User: The target is a DUF2187 domain-containing protein from Tetragenococcus halophilus: MIQEKIHVGGLNFDKPKPTVSKKKGIKLGDICRAKSEMFSGWLRCEVVKLYQNAAMVKIIACRNPQDDVVQHELDDVAIVRIRDLTVLKEVS

The starting design is a 79-residue minibinder: GHHEHTKYRQVIMKKKDKSIRIRVRLAGLTITITFTYDPKTDSVTPIVEDGNRNITVDASPIPLDNEPVAINARIRVRQ

In silico complex, binder last:
């Protein structure tokens, strides 16, 4: 992953945010709504690890109860694309 | 009506390993699947060992970082 240093003018150039996704500002611990091709409905989840293009999330609840089986098969942990995450609350 | 059994797996592999093999129990079967990752196309190809035409595996990769890739897999058995 390339560091966020020398950027186009107007971008962040102070301290990098190593635990924050540059694409959506998603942070460790954020509560998110997620989509995944493995689930029929939306997931409510907590971000527990960030990668360059994805996040590992702990599934808190499935919107569609039929997805509870999938959640169980994955031991409540899923990897989802960052573009498929939406922060429900911004932690201050 | 026919019955379809589905199981989901998410597997992490390193791109340098080129392939990963898993075993899944579904519908009374033990299914062995080899996923081969092609770094040129960023694609994953599932192959069912001793494949049965009633077994379908769909797989898609999620690049994590430079080396690790997650594979989302759906395994279906139609009876």
């Amino acid at each position: 992953m390339i560091q966020e240093k020398i950027h186009v003018g107007g971008l962040n150039f102070d301290k990098p945010k190593p635990t924050v996704s540059k694409k959506k500002g998603i942070k460790l611990g954020d509560i998110c709504r997620a989509k995944s091709e493995m689930f029929s409905g939306w997931l409510r989840c907590e971000v527990v690890k960030l990668y360059q293009n994805a996040a590992m999330v702990k599934i808190i609840a499935c919107r569609n109860p039929q997805d509870d089986v999938v959640q169980h098969e994955l031991d409540d942990v899923a990897i989802v694309r960052i573009r498929d995450l939406t922060v429900l609350k911004e932690v201050s | 009506g026919h019955h379809e059994h589905t199981k989901y797996r998410q597997v992490i592999m390193k791109k340098k390993d080129k392939s990963i093999r898993i075993r899944v129990r579904l519908a009374g079967l033990t299914i062995t699947i080899t996923f081969t990752y092609d770094p040129k196309t960023d694609s994953v190809t599932p192959i069912v060992e001793d494949g049965n035409r009633n077994i379908t595996v769909d797989a898609s990769p999620i690049p994590l970082d430079n080396e690790p890739v997650a594979i989302n897999a759906r395994i279906r058995v139609r009876q």

Where do they meet?

Reply: Binder strands 1, 5 and 6 and a loop cover a site with hydrophobic target residues, including Met38, Val70 and Ile79, and polar ones, including Glu37, Gln52, Asn53, Glu73 and Arg81. Every structure and binding effect here is a computed prediction, not a measurement.

User: Would you expect H2G to help the binder engage the target?

Reply: No, predicted engagement seems unaffected. Binder position 2 lies in a loop and has no lasting target contact as either histidine or glycine. The starting design remains the best so far.

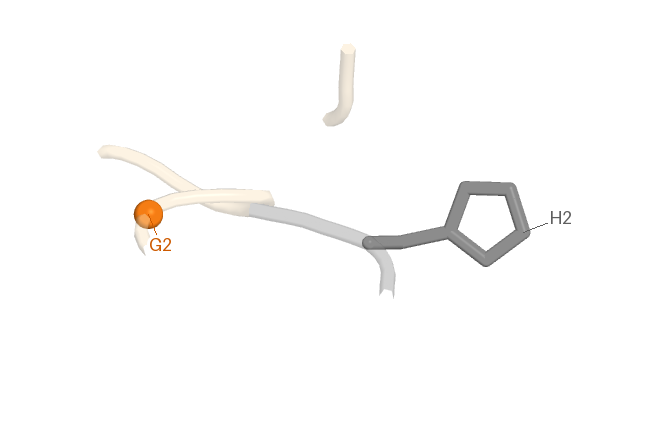
H2G, with no target residue near enough to draw; close-ups show old side chains gray, new ones orange and target residues blue. Only one of the repeated predictions is pictured each time, with dashes for its possible hydrogen bonds; the discussion ignores those that don't recur across predictions.

User: Tell me whether R9P leaves binding better or worse than in the best design so far.

Reply: Worse, by prediction, so Arg9 stays. On binder strand 1, it only grazes target Met38, Glu73 and Leu74, and proline loses even that. Binder Gln10 shifts from target Met38 to Leu74, and binder Asn72 loses target Glu37. Proline lacks a backbone NH and may distort the strand.

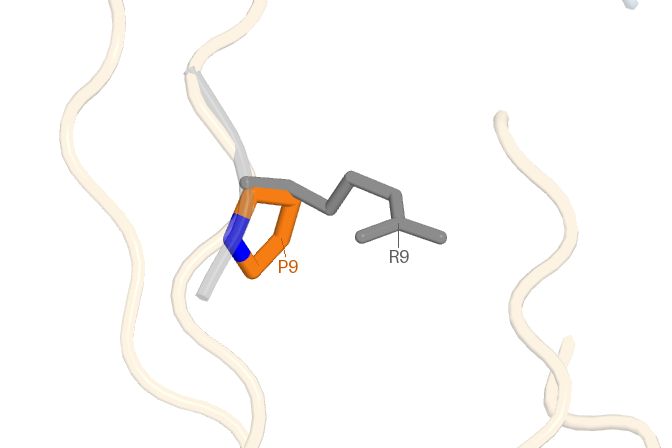
R9P, with no target residue within drawing range.

User: Following P61A, how does the binder compare?

Reply: It is predicted to bind comparably, and Pro61 stays. This strand 5 residue hydrogen-bonds to target Arg81 through its backbone, which alanine does too.

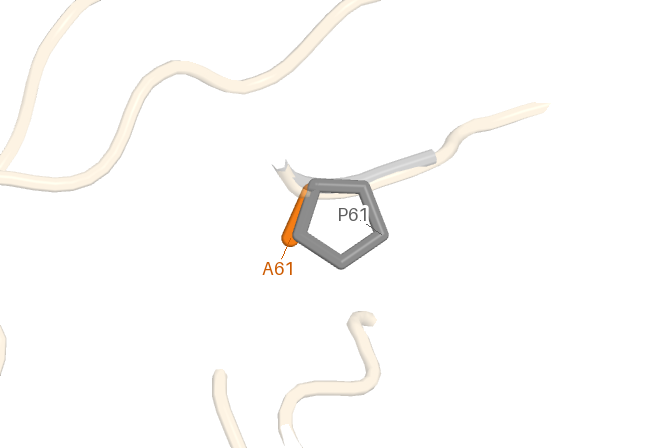
P61A, with no target residue close enough to show.

User: Tighter or looser binding after P63N?

Reply: Looser, in the prediction, so it is dropped. Both side chains on binder strand 5 merely brush target Asn53 and Ala54, and binder Ile62 gains contact with target Ile79. The contacts don't explain the decline.

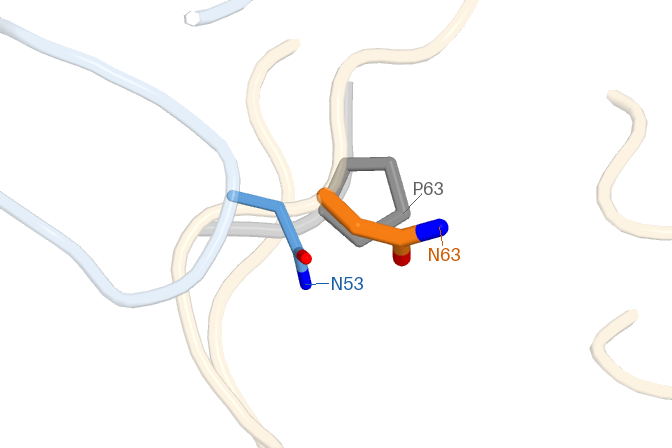
P63N beside target Asn53.

User: Can you tell me how binding shifts, if at all, with P68E?

Reply: Predicted binding shifts sharply upward, making this the best design so far. Pro68, on binder strand 6, has no steady target contact, whereas glutamate forms a salt bridge with target Lys17. That charge pairing plausibly drives the gain. Elsewhere, binder Ile62 picks up target Ile79, while binder Gln10, Leu64 and Asp65 lose packing against target Met38, Ile79 and Tyr51, respectively.

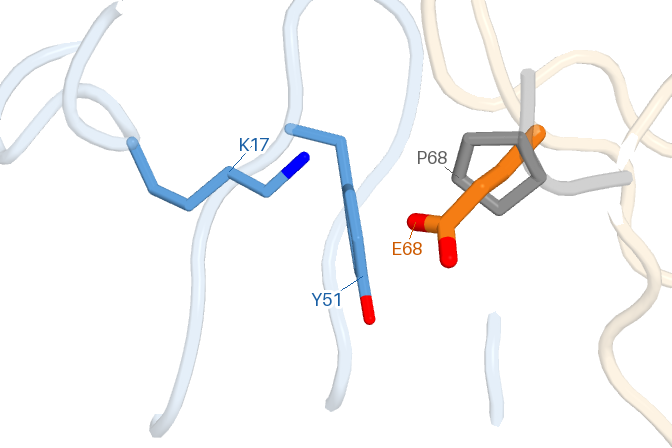
P68E with target Lys17 and Tyr51.

User: Is Y8G worth pursuing for binding?

Reply: Not for binding, which is predicted to be about level with the P68E design, so Tyr8 stays. On binder strand 1, it rests against target Met38 and Val70, and its backbone hydrogen-bonds to target Glu73. Glycine gives up the packing but keeps the bond. New contacts may compensate: binder Gln10 reaches target Leu74, and binder Arg74 bonds to the backbone of target Met38.

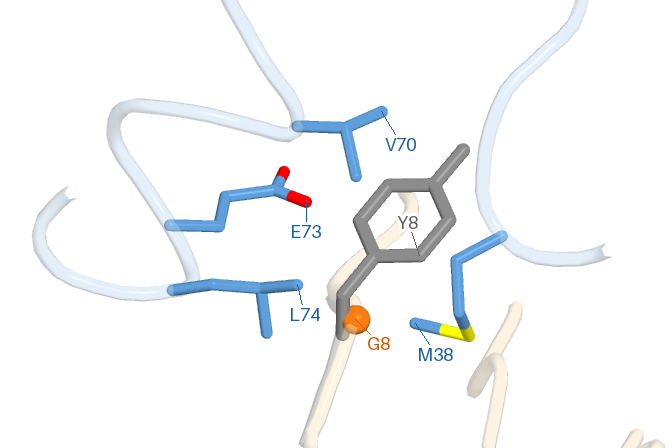
Y8G with target Met38, Val70, Glu73 and Leu74.

User: Would you expect R9A to help engagement?

Reply: No, it should hinder it, and it is not kept. Alanine still skims target Met38 and Leu74, losing only a faint touch on Glu73. Since alanine suits a strand better than proline, yet both fare worse, arginine itself may matter, perhaps through its charge near target Glu73.

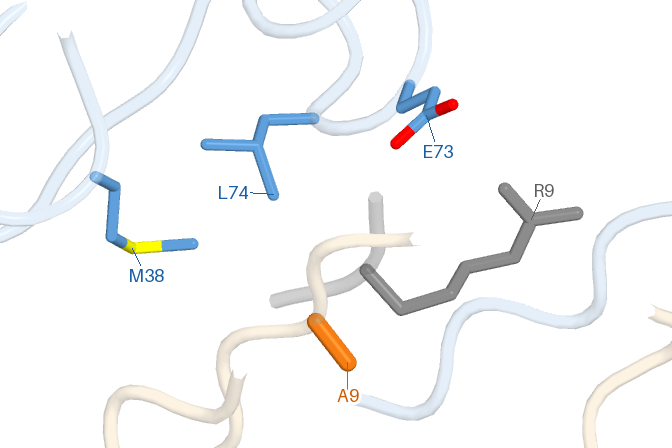
R9A with target Met38, Glu73 and Leu74.

User: Does D65E leave binding better or worse than in the best design so far?

Reply: Worse, as modelled, so Asp65 stays. In that design, this binder loop residue also forms a salt bridge with target Lys17. Glutamate lies against target Tyr51 instead, and binder Leu64 loses its backbone hydrogen bonds to target Gln52 and Asn53, despite some added packing elsewhere. The charge is the same, so the longer side chain probably unsettles the loop.

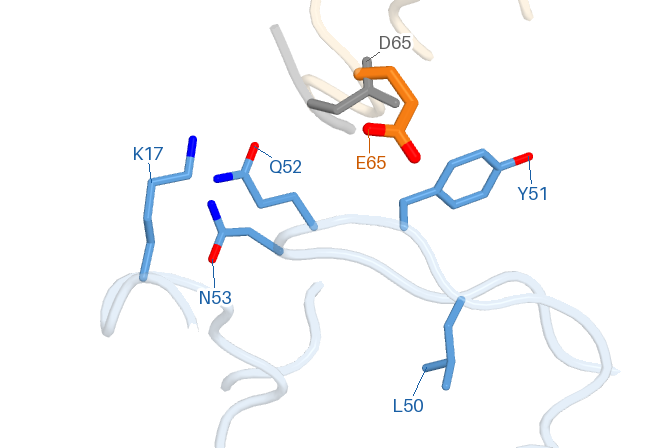
D65E with target Lys17, Tyr51, Gln52 and Asn53.

User: Following Y8W, how does the binder compare with the best design so far?

Reply: It is predicted to bind better and takes over, carrying P68E with it. Tryptophan keeps tyrosine's packing on target Met38 and Val70 and the backbone bond to Glu73, and also reaches Glu37. Binder Lys7 and Gln10 gain target Glu73 and Met38, respectively, while binder Ile62 leaves target Ile79. The broader ring probably covers this partly hydrophobic patch more fully.

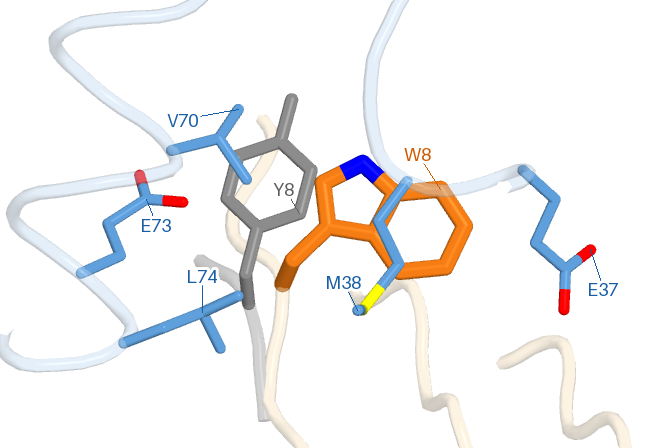
Y8W with target Glu37, Met38, Val70, Glu73 and Leu74.

User: Tighter or looser after Q10V?

Reply: Predicted binding is looser, so Gln10 stays. From binder strand 1, it nestles against target Met38, Ala78 and Ile79 and hydrogen-bonds to the Ile79 backbone. Valine still touches Met38 and Ile79 but loses Ala78 and the bond. The spot seems to need glutamine's reach and polar tip.

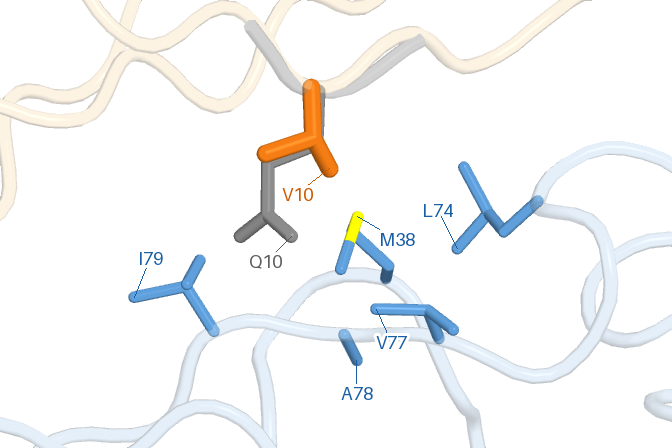
Q10V with target Met38, Ala78 and Ile79.

User: How does binding shift, if at all, with K7Y?

Reply: It doesn't shift appreciably in the prediction, and Lys7 stays. Both residues lean on target Glu73 from binder strand 1, suggesting that this contact doesn't depend on positive charge.

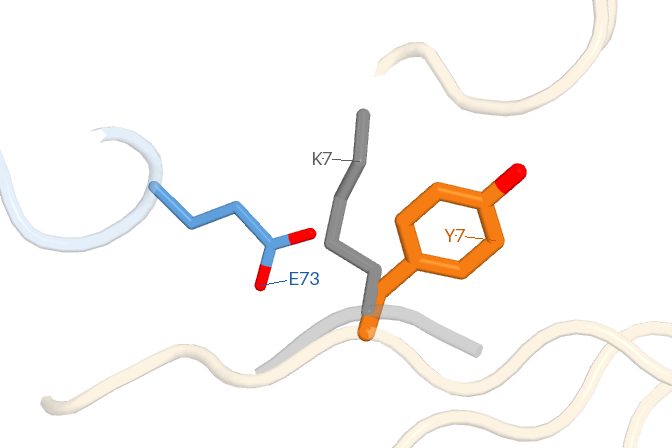
K7Y beside target Glu73.

User: Is P61G worth pursuing?

Reply: Not for binding, which is computed to be essentially unchanged, so it is not adopted. Like proline and alanine, glycine keeps the backbone bond to target Arg81, so the side chain appears to matter little.

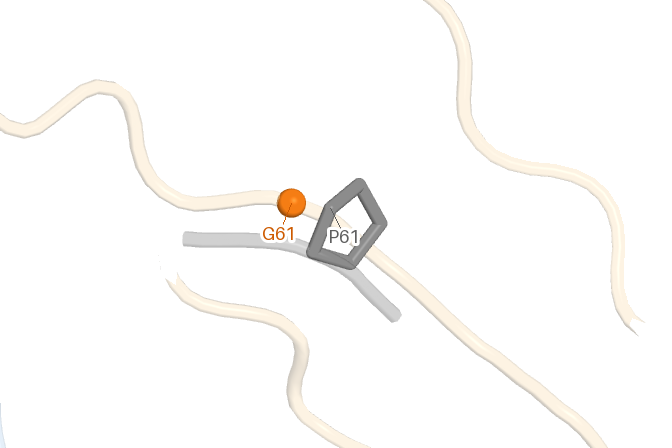
P61G, with no target residue near enough to appear.

User: Would you expect A70Y to help engagement?

Reply: No, it should hinder it severely, so Ala70 stays. Both residues contact target Ile79 from binder strand 6. With tyrosine, however, binder Gln10 trades its packing on target Ile79 for Leu74, and binder Trp8 loses its backbone bond to target Glu73. The bulky ring probably crowds strand 1 out of position.

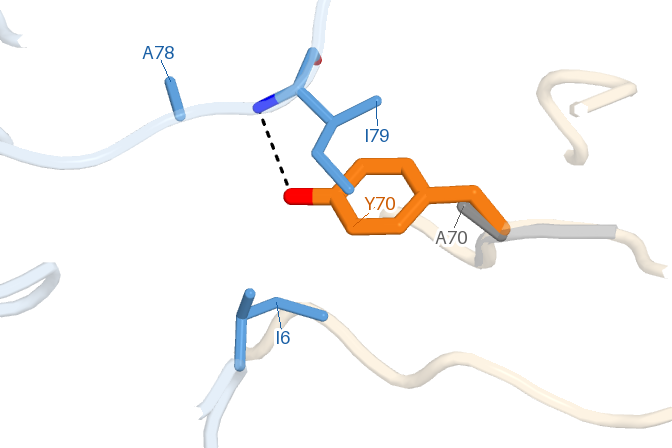
A70Y with target Ile6, Ala78 and Ile79.

User: Tell me whether W8L leaves binding better or worse than in the best design so far.

Reply: Far worse, by prediction, so Trp8 stays. Leucine still meets target Met38 and Val70 but loses Glu37 and the backbone bond to Glu73, and binder Lys7 also lets go of that glutamate. Size alone can't explain this, since glycine matches tyrosine. Glycine, tyrosine and tryptophan all keep the backbone bond, so losing it may be what hurts.

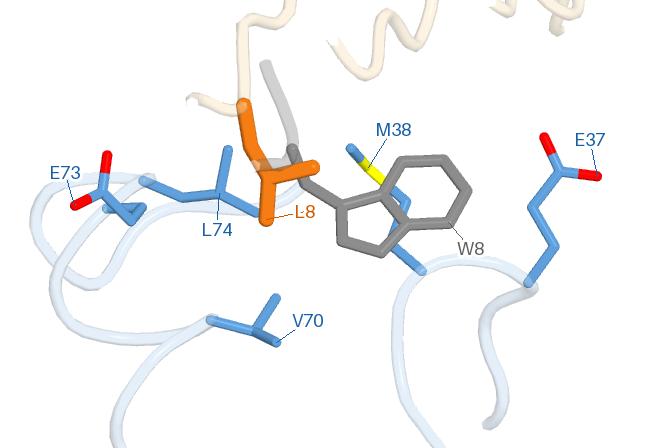
W8L with target Glu37, Met38, Val70, Glu73 and Leu74.

User: Following P63S, how does the binder compare?

Reply: Modelled binding is comparable, and Pro63 stays. Where proline only brushes target Asn53 and Ala54, the serine's backbone hydrogen-bonds to Asn53, with no evident benefit.

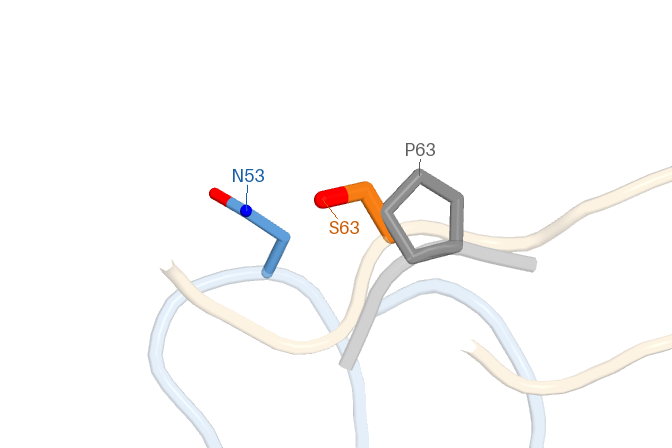
P63S beside target Asn53.

User: Tighter or looser after I12P?

Reply: Neither, really, as predicted, so Ile12 stays. It touches target Ile79 from binder strand 1, whereas proline has no steady contact. Binder Gln10 also loses target Ala78, but binder Ile62 moves onto target Ile79 and may make up the difference.

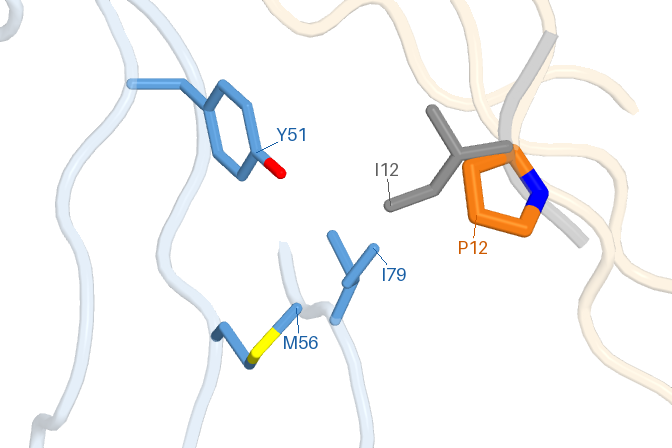
I12P with target Tyr51, Met56 and Ile79.

User: Which design is best overall, and what does this target want?

Reply: The best carries P68E and Y8W and is predicted to bind far better than the start, with a confidently modelled interface: GHHEHTKWRQVIMKKKDKSIRIRVRLAGLTITITFTYDPKTDSVTPIVEDGNRNITVDASPIPLDNEEVAINARIRVRQ

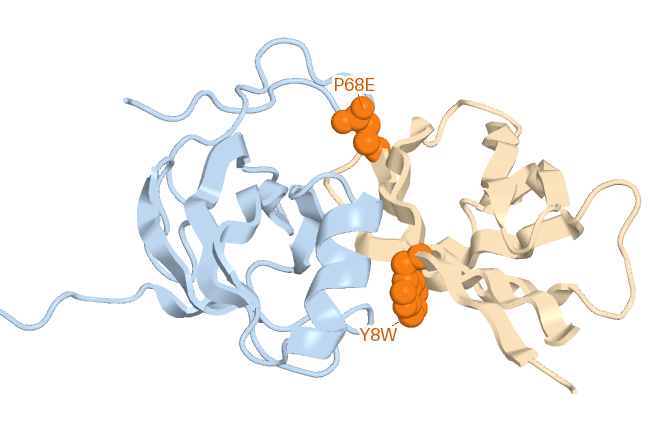
The final complex, with the target pale blue, the binder pale orange and the substituted side chains as orange spheres.

The predictions favor tryptophan at binder position 8, covering target Glu37, Met38 and Val70 while its backbone bonds to Glu73. They favor glutamine at 10, bonding to the target Ile79 backbone, and a small residue at 70 against that same isoleucine. Glutamate at 68 and aspartate at 65 are preferred, possibly for pairing with target Lys17, although those salt bridges are not among the final model's steady contacts. Arg9 is also worth keeping despite its slight contact.

The interface further includes backbone bonds from binder Leu64 to target Gln52 and Asn53 and from binder Pro61 to target Arg81. Binder Ser60 and Asn72 bond to target Glu37, though neither is varied here. Binder positions 2, 7, 12 and 61 tolerate the substitutions tried, and 63 accepts serine. The predictions argue against leucine at 8, proline or alanine at 9, valine at 10, asparagine at 63, glutamate at 65 and a bulky ring at 70.